The target is an acetyltransferase from Pseudomonadota.

Target sequence: MHLQTPRLLLRAMRPSDDKDLFRIYGDPATNTFNPAGPYPDLAHAQKVLADRLRSCQRYGYDSWAIATQGAPDTLIGFGGLSVRLYGDETINNLGYRFATSAWGKGYATELSRFALEYGFRELGLDTISARVRRHHQASIHVLEKTGLRFVNEIHDVDNAPPSLVYAITQQEWQADRSRECG

Starting minibinder sequence: GFDYSEFARQARAIFFRERFNFMIRLQKYGPNPSEEIEQALFKEMLAAIKEQLAALLKKFEEEAAAQ

The two are predicted to dock like this:
């Protein structure tokens, strides 16, 4: 089953997406702000992919494989909503990673707006959260532009600056939509 | 009239949300919760879904009657 935004096609990840996942997440350029660094090899990507597929089976959703409508067989990224455990708290996380060829076209914002609507309307979620590195200004801008607001900092990597946590509730999302239509 | 398409969408959202809640509650019992605990939490999930679906149906029936 495919979902659509004006320019994007979104689908559930498949076992056959391992090479594309490695191509995108293994690229040093897409990991500039990622303390863990790029995926080191295909086997790592396959392990992550298996975890994402199990999570999708467990919850009924996870991140999407992303293409443009003009090139539906060529993945340009992965992203959407996924269930994550941070400390003792389980959250609905908004996240994405796009190939460098897809940067600068507003796709992150387009995906994020769709993911919020999908999460609140189709999945009935109460809160959607995102985590971003302090210096990743482009990502922070996308979060603010789509209505997520700063909540707190978390120390998720030893000897690194804390990550910023942004979130939006269903009520806040609905209020923002009313103001925009108003 | 009664907007069946929107009712179905909201009904599905109730199932997704309550499935998420069930999984979170089950997770707090560790990796291997007893069958008794799992069955009890599942029964509570079904009860919550049933209650919310009844309220949703009543809401949609009242809205349709008011038009």
């Amino acid at each position: 089953m495919h979902l659509q935004t004006p320019r994007l096609l979104l689908r559930a990840m498949r076992p056959s997406d391992d090479k594309d996942l490695f191509r995108i997440y293994g690229d040093p350029a897409t990991n500039t702000f990622n303390p863990a660094g790029p995926y080191p090899d295909l086997a790592h990507a396959q392990k992550v992919l298996a975890d994402r597929l199990r999570s999708c089976q467990r919850y009924g959703y996870d991140s999407w494989a992303i293409a443009t409508q003009g090139a539906p067989d060529t993945l340009i990224g992965f992203g959407g909503l996924s269930v994550r455990l941070y400390g003792d708290e389980t959250i609905n996380n908004l996240g994405y990673r796009f190939a460098t060829s897809a940067w600068g076209k507003g796709y992150a914002t387009e995906l994020s707006r769709f993911a919020l609507e999908y999460g609140f309307r189709e999945l009935g979620l109460d809160t959607i959260s995102a985590r971003v590195r302090r210096h990743h200004q482009a990502s922070i801008h996308v979060l603010e532009k789509t209505g997520l607001r700063f909540v707190n900092e978390i120390h998720d990597v030893d000897n690194a600056p804390p990550s910023l946590v942004y979130a939006i509730t269903q009520q806040e999302w609905q209020a923002d939509r009313s103001r925009e239509c108003g | 009239g009664f907007d069946y398409s929107e009712f179905a969408r909201q009904a599905r959202a109730i199932f997704f949300r309550e499935r998420f809640n069930f999984m979170i509650r089950l997770q707090k019992y560790g990796p291997n919760p007893s069958e008794e605990i799992e069955q009890a939490l599942f029964k509570e999930m079904l009860a919550a879904i049933k209650e919310q679906l009844a309220a949703l149906l009543k809401k949609f029936e009242e809205e349709a009657a008011a038009q």

All binding outcomes here are computed from predicted structures, and nothing is measured.

## Design 1: R19→E

The binder variant R19→E has far lower predicted affinity than the starting design, which is the current lead. R19, on the binder's first helix, hydrogen-bonds to the backbone of target Q57 and R58 and rests against target Y59. With glutamate, the binder cannot be placed reliably. A likely reason is that this shorter, acidic side chain cannot donate hydrogen bonds to backbone carbonyls as arginine can.

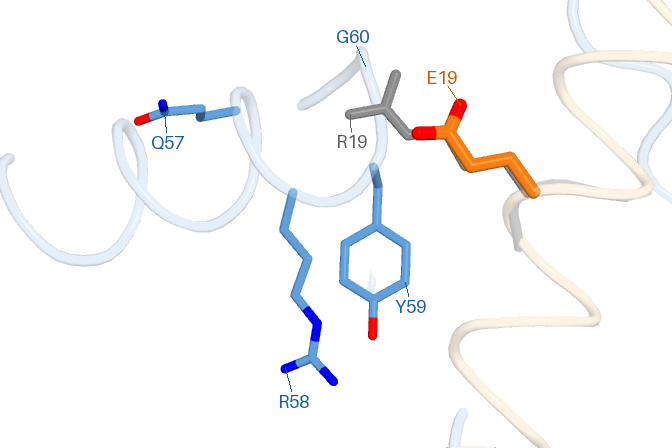
Binder change R19→E is overlaid on the earlier design's pose, with the old side chain gray, the new one orange, and target Q57, R58, Y59 and G60 blue. Here and below, any dashes link polar atoms that lie close in one sampled model; the text counts only contacts that most of the models share.

## Design 2: Q27→E

When Q27→E is introduced into the current lead, predicted binding declines sharply. Binder Q27, two turns further along the same helix, hydrogen-bonds to target T90, whereas the variant has no well-defined binding mode. Glutamate keeps the shape of glutamine but trades its amide donor for a negative charge, either of which could disturb the contact with the threonine.

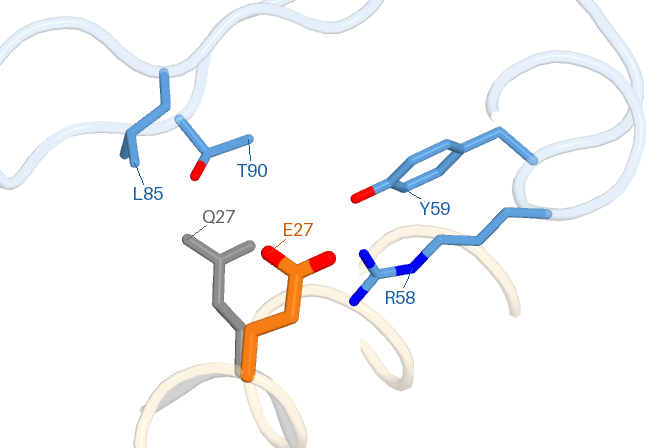
Binder change Q27→E is overlaid on the earlier pose, beside target R58, Y59, L85 and T90.

## Design 3: Q27→D

Against the current lead, the Q27→D variant loses heavily on predicted affinity. The aspartate forms a salt bridge with target R58 in place of the hydrogen bond to target T90, and the new ion pair apparently does not make up for the loss. Both acidic replacements fare poorly, which suggests that a neutral amide suits this position better, even with a positive charge within reach.

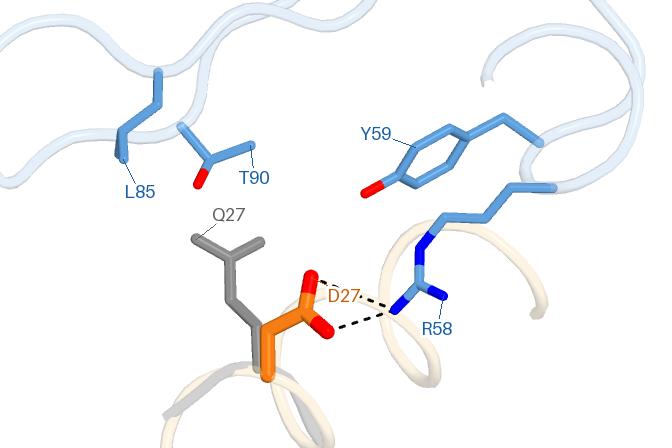
Binder change Q27→D is shown with target R58, Y59, L85 and T90.

## Design 4: M23→Q

Relative to the current lead, M23→Q is predicted to disfavor complex formation. Binder M23 sits between R19 and Q27 on one face of the first helix and lies against target R58 and Y59. Glutamine touches the same two residues, so the contacts alone do not explain the decline. A polar amide may be a poorer partner than methionine for the tyrosine ring and the aliphatic stem of the arginine.

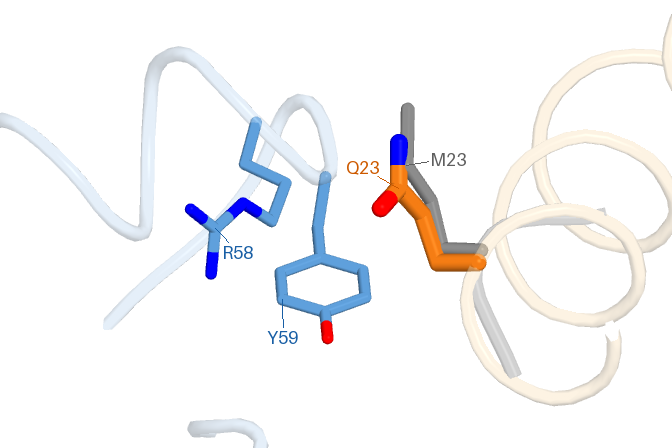
Binder change M23→Q is shown with target R58 and Y59.

## Design 5: R19→Q

For R19→Q, computed binding is much worse than for the current lead. No dependable arrangement replaces the one in which binder R19 engages the backbone of target Q57 and R58. Glutamine is neutral and can donate hydrogen bonds, so avoiding a negative charge is not enough here. The reach or positive charge of arginine probably matters as well.

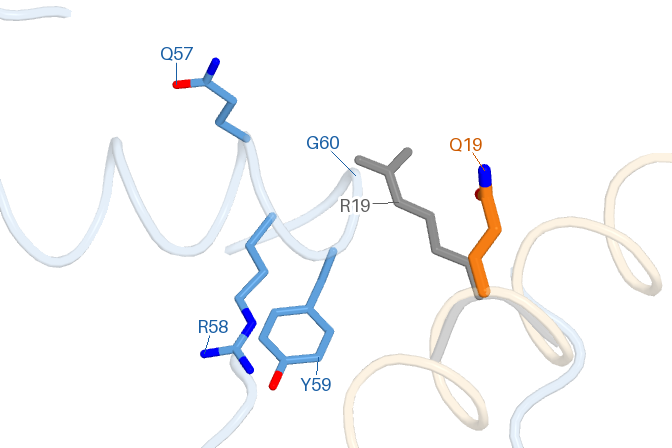
Binder change R19→Q is overlaid on the earlier pose, beside target Q57, R58, Y59 and G60.

## Design 6: M23→E

Versus the current lead, the M23→E variant is expected to be a far weaker binder. Methionine lies against target R58 and Y59, but with glutamate the geometry of the complex becomes uncertain. Although an acid could in principle pair with target R58, the cost of stripping water from a charged group at a packing site plausibly outweighs that attraction.

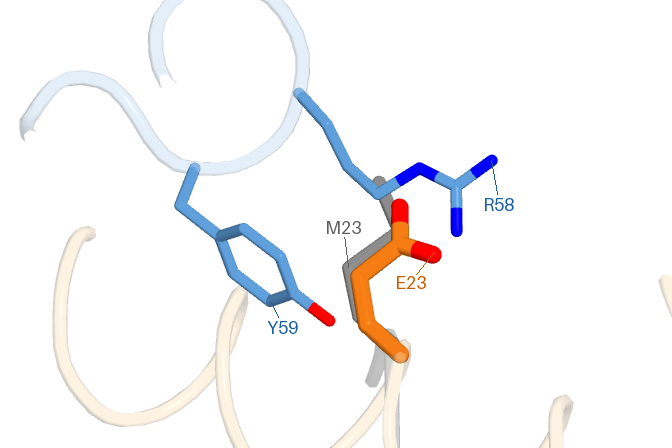
Binder change M23→E is shown with target R58 and Y59.

## Design 7: R9→L

The R9→L variant has much lower predicted affinity than the current lead. Binder R9, early in the first helix, presses against target R121 and E122 and hydrogen-bonds to the backbone of R121, despite the closeness of the two positive charges. Leucine retains only the packing with target R121. The lost hydrogen bond and E122 contact seem to matter more than any relief from repulsion.

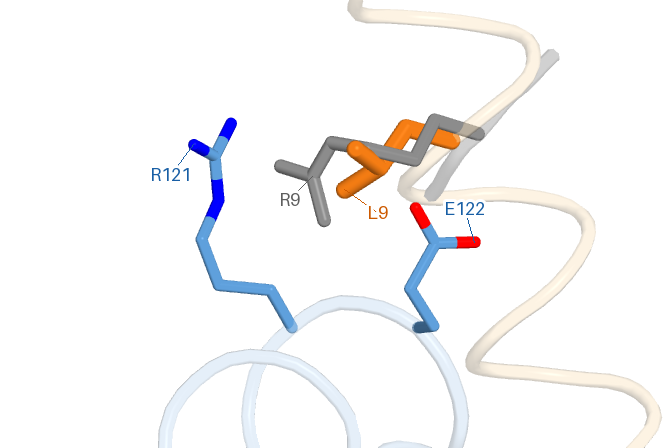
Binder change R9→L is shown with target R121 and E122.

## Design 8: M23→W

When M23→W is introduced into the current lead, predicted binding improves, and the change is carried forward. Tryptophan preserves the packing with target R58 and Y59 and adds a hydrogen bond to the backbone of R58. Either the broad hydrophobic ring or the new bond could account for the gain, and this comparison does not separate them.

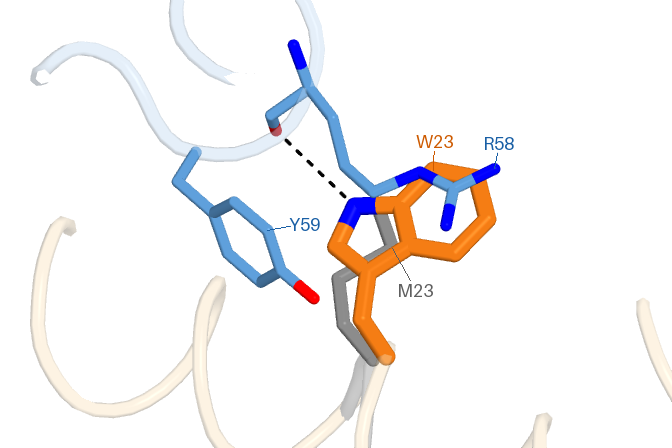
Binder change M23→W is shown with target R58 and Y59.

## Design 9: A13→F

Against the current lead, which now carries W23, the A13→F variant loses by a wide margin on predicted affinity. Binder A13, in the first helix, only grazes target R121, E122, L123 and G124. With phenylalanine, no reliable complex emerges. The light contact of alanine may reflect a close approach that leaves no room for a ring.

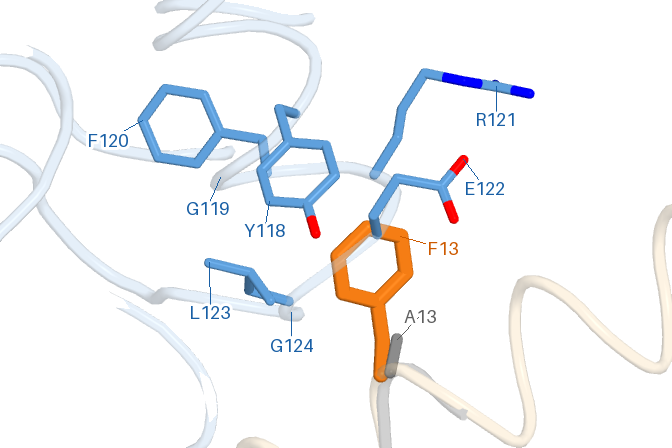
Binder change A13→F is overlaid on the earlier pose, beside target residues Y118 through G124.

## Design 10: R19→Y

Relative to the current lead, R19→Y is predicted to disfavor complex formation strongly. Arginine combines packing against target Y59 with hydrogen bonds to the backbone of target Q57 and R58, while the tyrosine variant cannot be positioned with confidence. A large aromatic side chain appears to be no substitute for a flexible one ending in several hydrogen-bond donors.

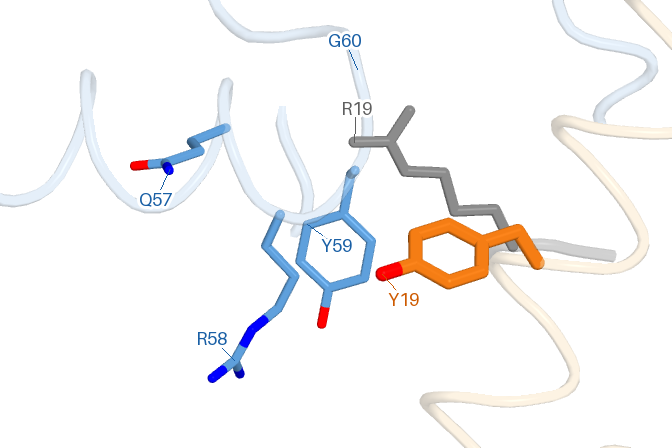
Binder change R19→Y is shown with target Q57, R58, Y59 and G60.

## Design 11: R9→Y

For R9→Y, computed binding is far worse than for the current lead. Tyrosine keeps contact with both target R121 and E122 but lacks the hydrogen bond to the R121 backbone. Packing against both residues thus seems insufficient, which points to the hydrogen bond, or perhaps a positive charge near target E122, as the contribution of binder R9.

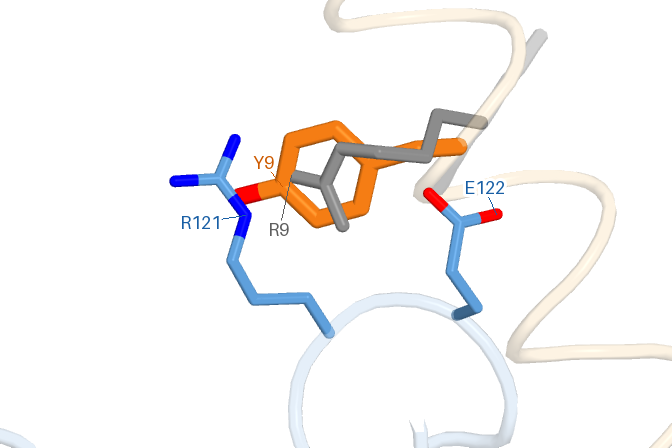
Binder change R9→Y is shown with target R121 and E122.

## Design 12: E6→Y

Versus the current lead, the E6→Y variant is expected to bind much more weakly. Binder E6, near the start of the first helix, forms a salt bridge with target R121. Tyrosine has no charge to offer, and the placement of the variant is unresolved. The ion pair may help secure this end of the helix, although the bulk of the ring could also be at fault.

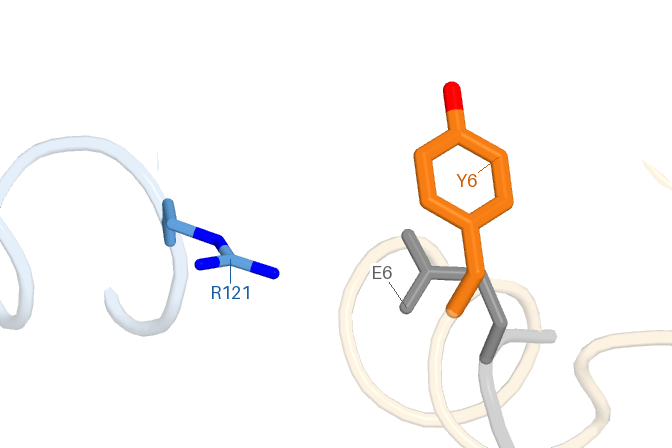
Binder change E6→Y is shown with target R121.

## Design 13: R9→F

The R9→F variant has far lower predicted affinity than the current lead. Whereas arginine engages target R121 and E122, phenylalanine yields no trustworthy binding mode. Its side chain can neither donate a hydrogen bond nor carry a charge. Together with leucine and tyrosine, it suggests that hydrophobic surface cannot replace the polar interactions of binder R9.

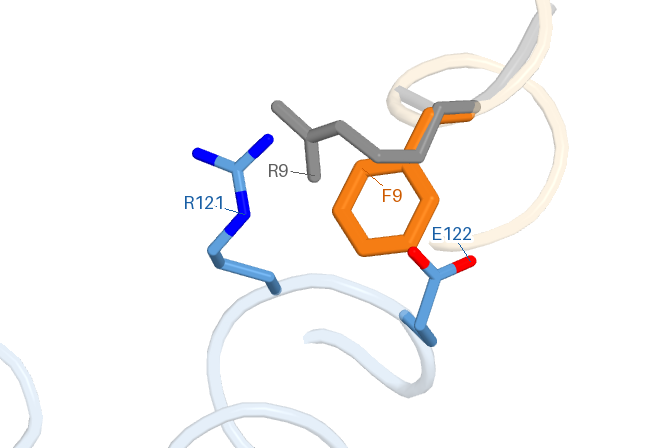
Binder change R9→F is overlaid on the earlier pose, beside target R121 and E122.

## Design 14: W23→F

When W23→F is introduced into the current lead, modelled binding improves, and F23 is carried forward. Phenylalanine still lies against target R58 and Y59 but gives up the hydrogen bond to the R58 backbone. That bond therefore appears dispensable. The fit of a nonpolar side chain probably counts for more, although the contacts do not show why the smaller ring is preferred.

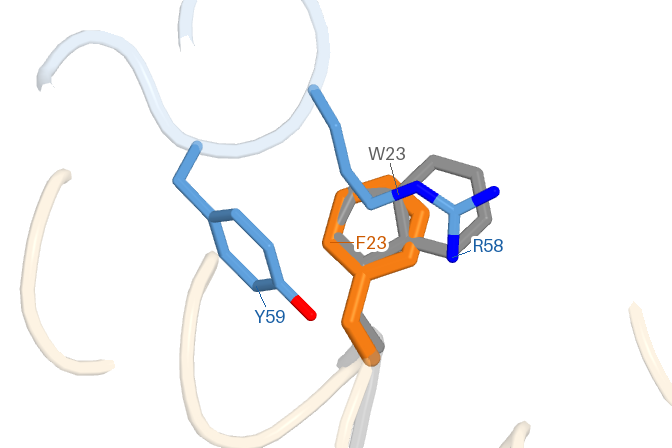
Binder change W23→F is shown with target R58 and Y59.

## Design 15: F23→L

Against the current lead, the F23→L variant roughly ties on predicted affinity, so F23 is retained. Leucine also meets target R58 and Y59, suggesting that a hydrophobic residue here need not be aromatic. Nearby, binder R19 loses its hydrogen bond to the backbone of target Q57 and its contact with target Y59, with no evident net cost.

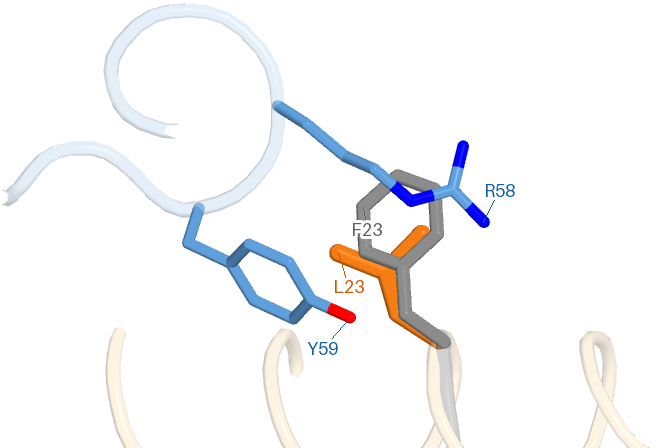
Binder change F23→L is shown with target R58 and Y59.

## Design 16: A13→L

Relative to the current lead, A13→L is predicted to disfavor complex formation severely. Alanine just brushes target residues R121 through G124, and leucine leaves the binder without a well-supported position. An aliphatic replacement thus behaves like the aromatic one, which supports the inference that size is the limitation.

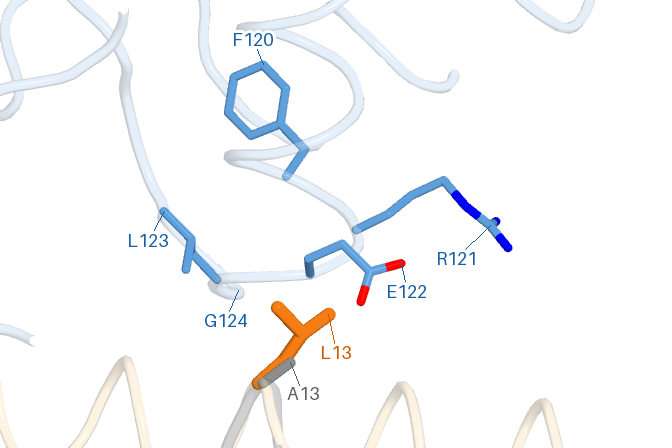
Binder change A13→L is overlaid on the earlier pose, beside target residues F120 through G124.

## Design 17: R19→T

For R19→T, computed binding is worse than for the current lead, which stays unchanged. Threonine makes only marginal contact with target R58, losing the backbone hydrogen bonds and the packing against target Y59, presumably because it is too short. The distant salt bridge between binder E6 and target R121 also disappears. The contacts do not explain why threonine costs less than the other replacements of R19.

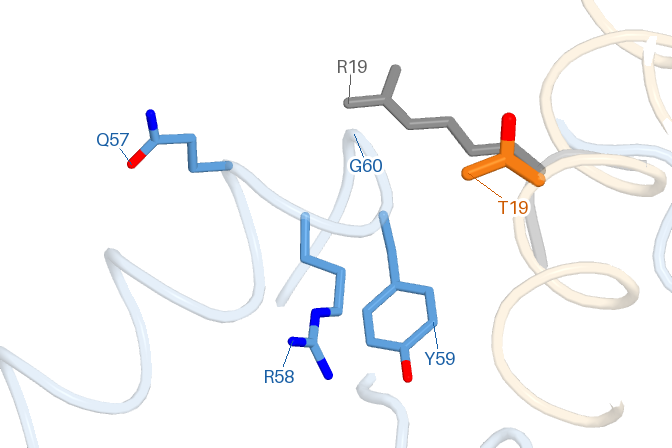
Binder change R19→T is shown with target Q57, R58, Y59 and G60.

## Final design and target preferences

The best design overall is design 14. It differs from the start only by M23→F, reached by way of tryptophan, and is predicted to bind better, with a confidently modelled interface.

Final sequence: GFDYSEFARQARAIFFRERFNFFIRLQKYGPNPSEEIEQALFKEMLAAIKEQLAALLKKFEEEAAAQ

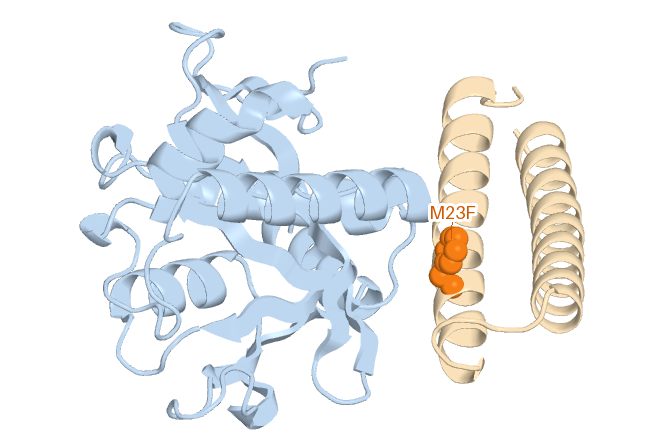
The whole final complex is shown with the target pale blue, the binder pale orange and the side chain changed by M23→F as orange spheres.

The predictions favor a binder whose first helix spans two patches of the target. At the patch around target R121 to G124, they favor an acid at binder position 6 to pair with target R121, an arginine at 9 to bond to its backbone, and a small residue at 13. In the final model, binder R12 also forms a salt bridge with target E122, binder R17 bonds to the backbone of target G124, and binder F16 links the patches by touching target G60 and L123. These three positions are not varied, so their preferences are untested.

At the patch around target Q57 to Y59 and T90, the predictions favor arginine at binder position 19 for backbone hydrogen bonds, a hydrophobic residue such as phenylalanine or leucine at 23, and neutral glutamine at 27. Binder F20 lies against target Y59, V83, T90 and N92, and binder I24 against target T90, though neither is varied. The predictions argue against acids at binder positions 19, 23 and 27, a polar amide at 23, bulk at 13, and exchanging the charged side chains at 6, 9 and 19 for uncharged ones.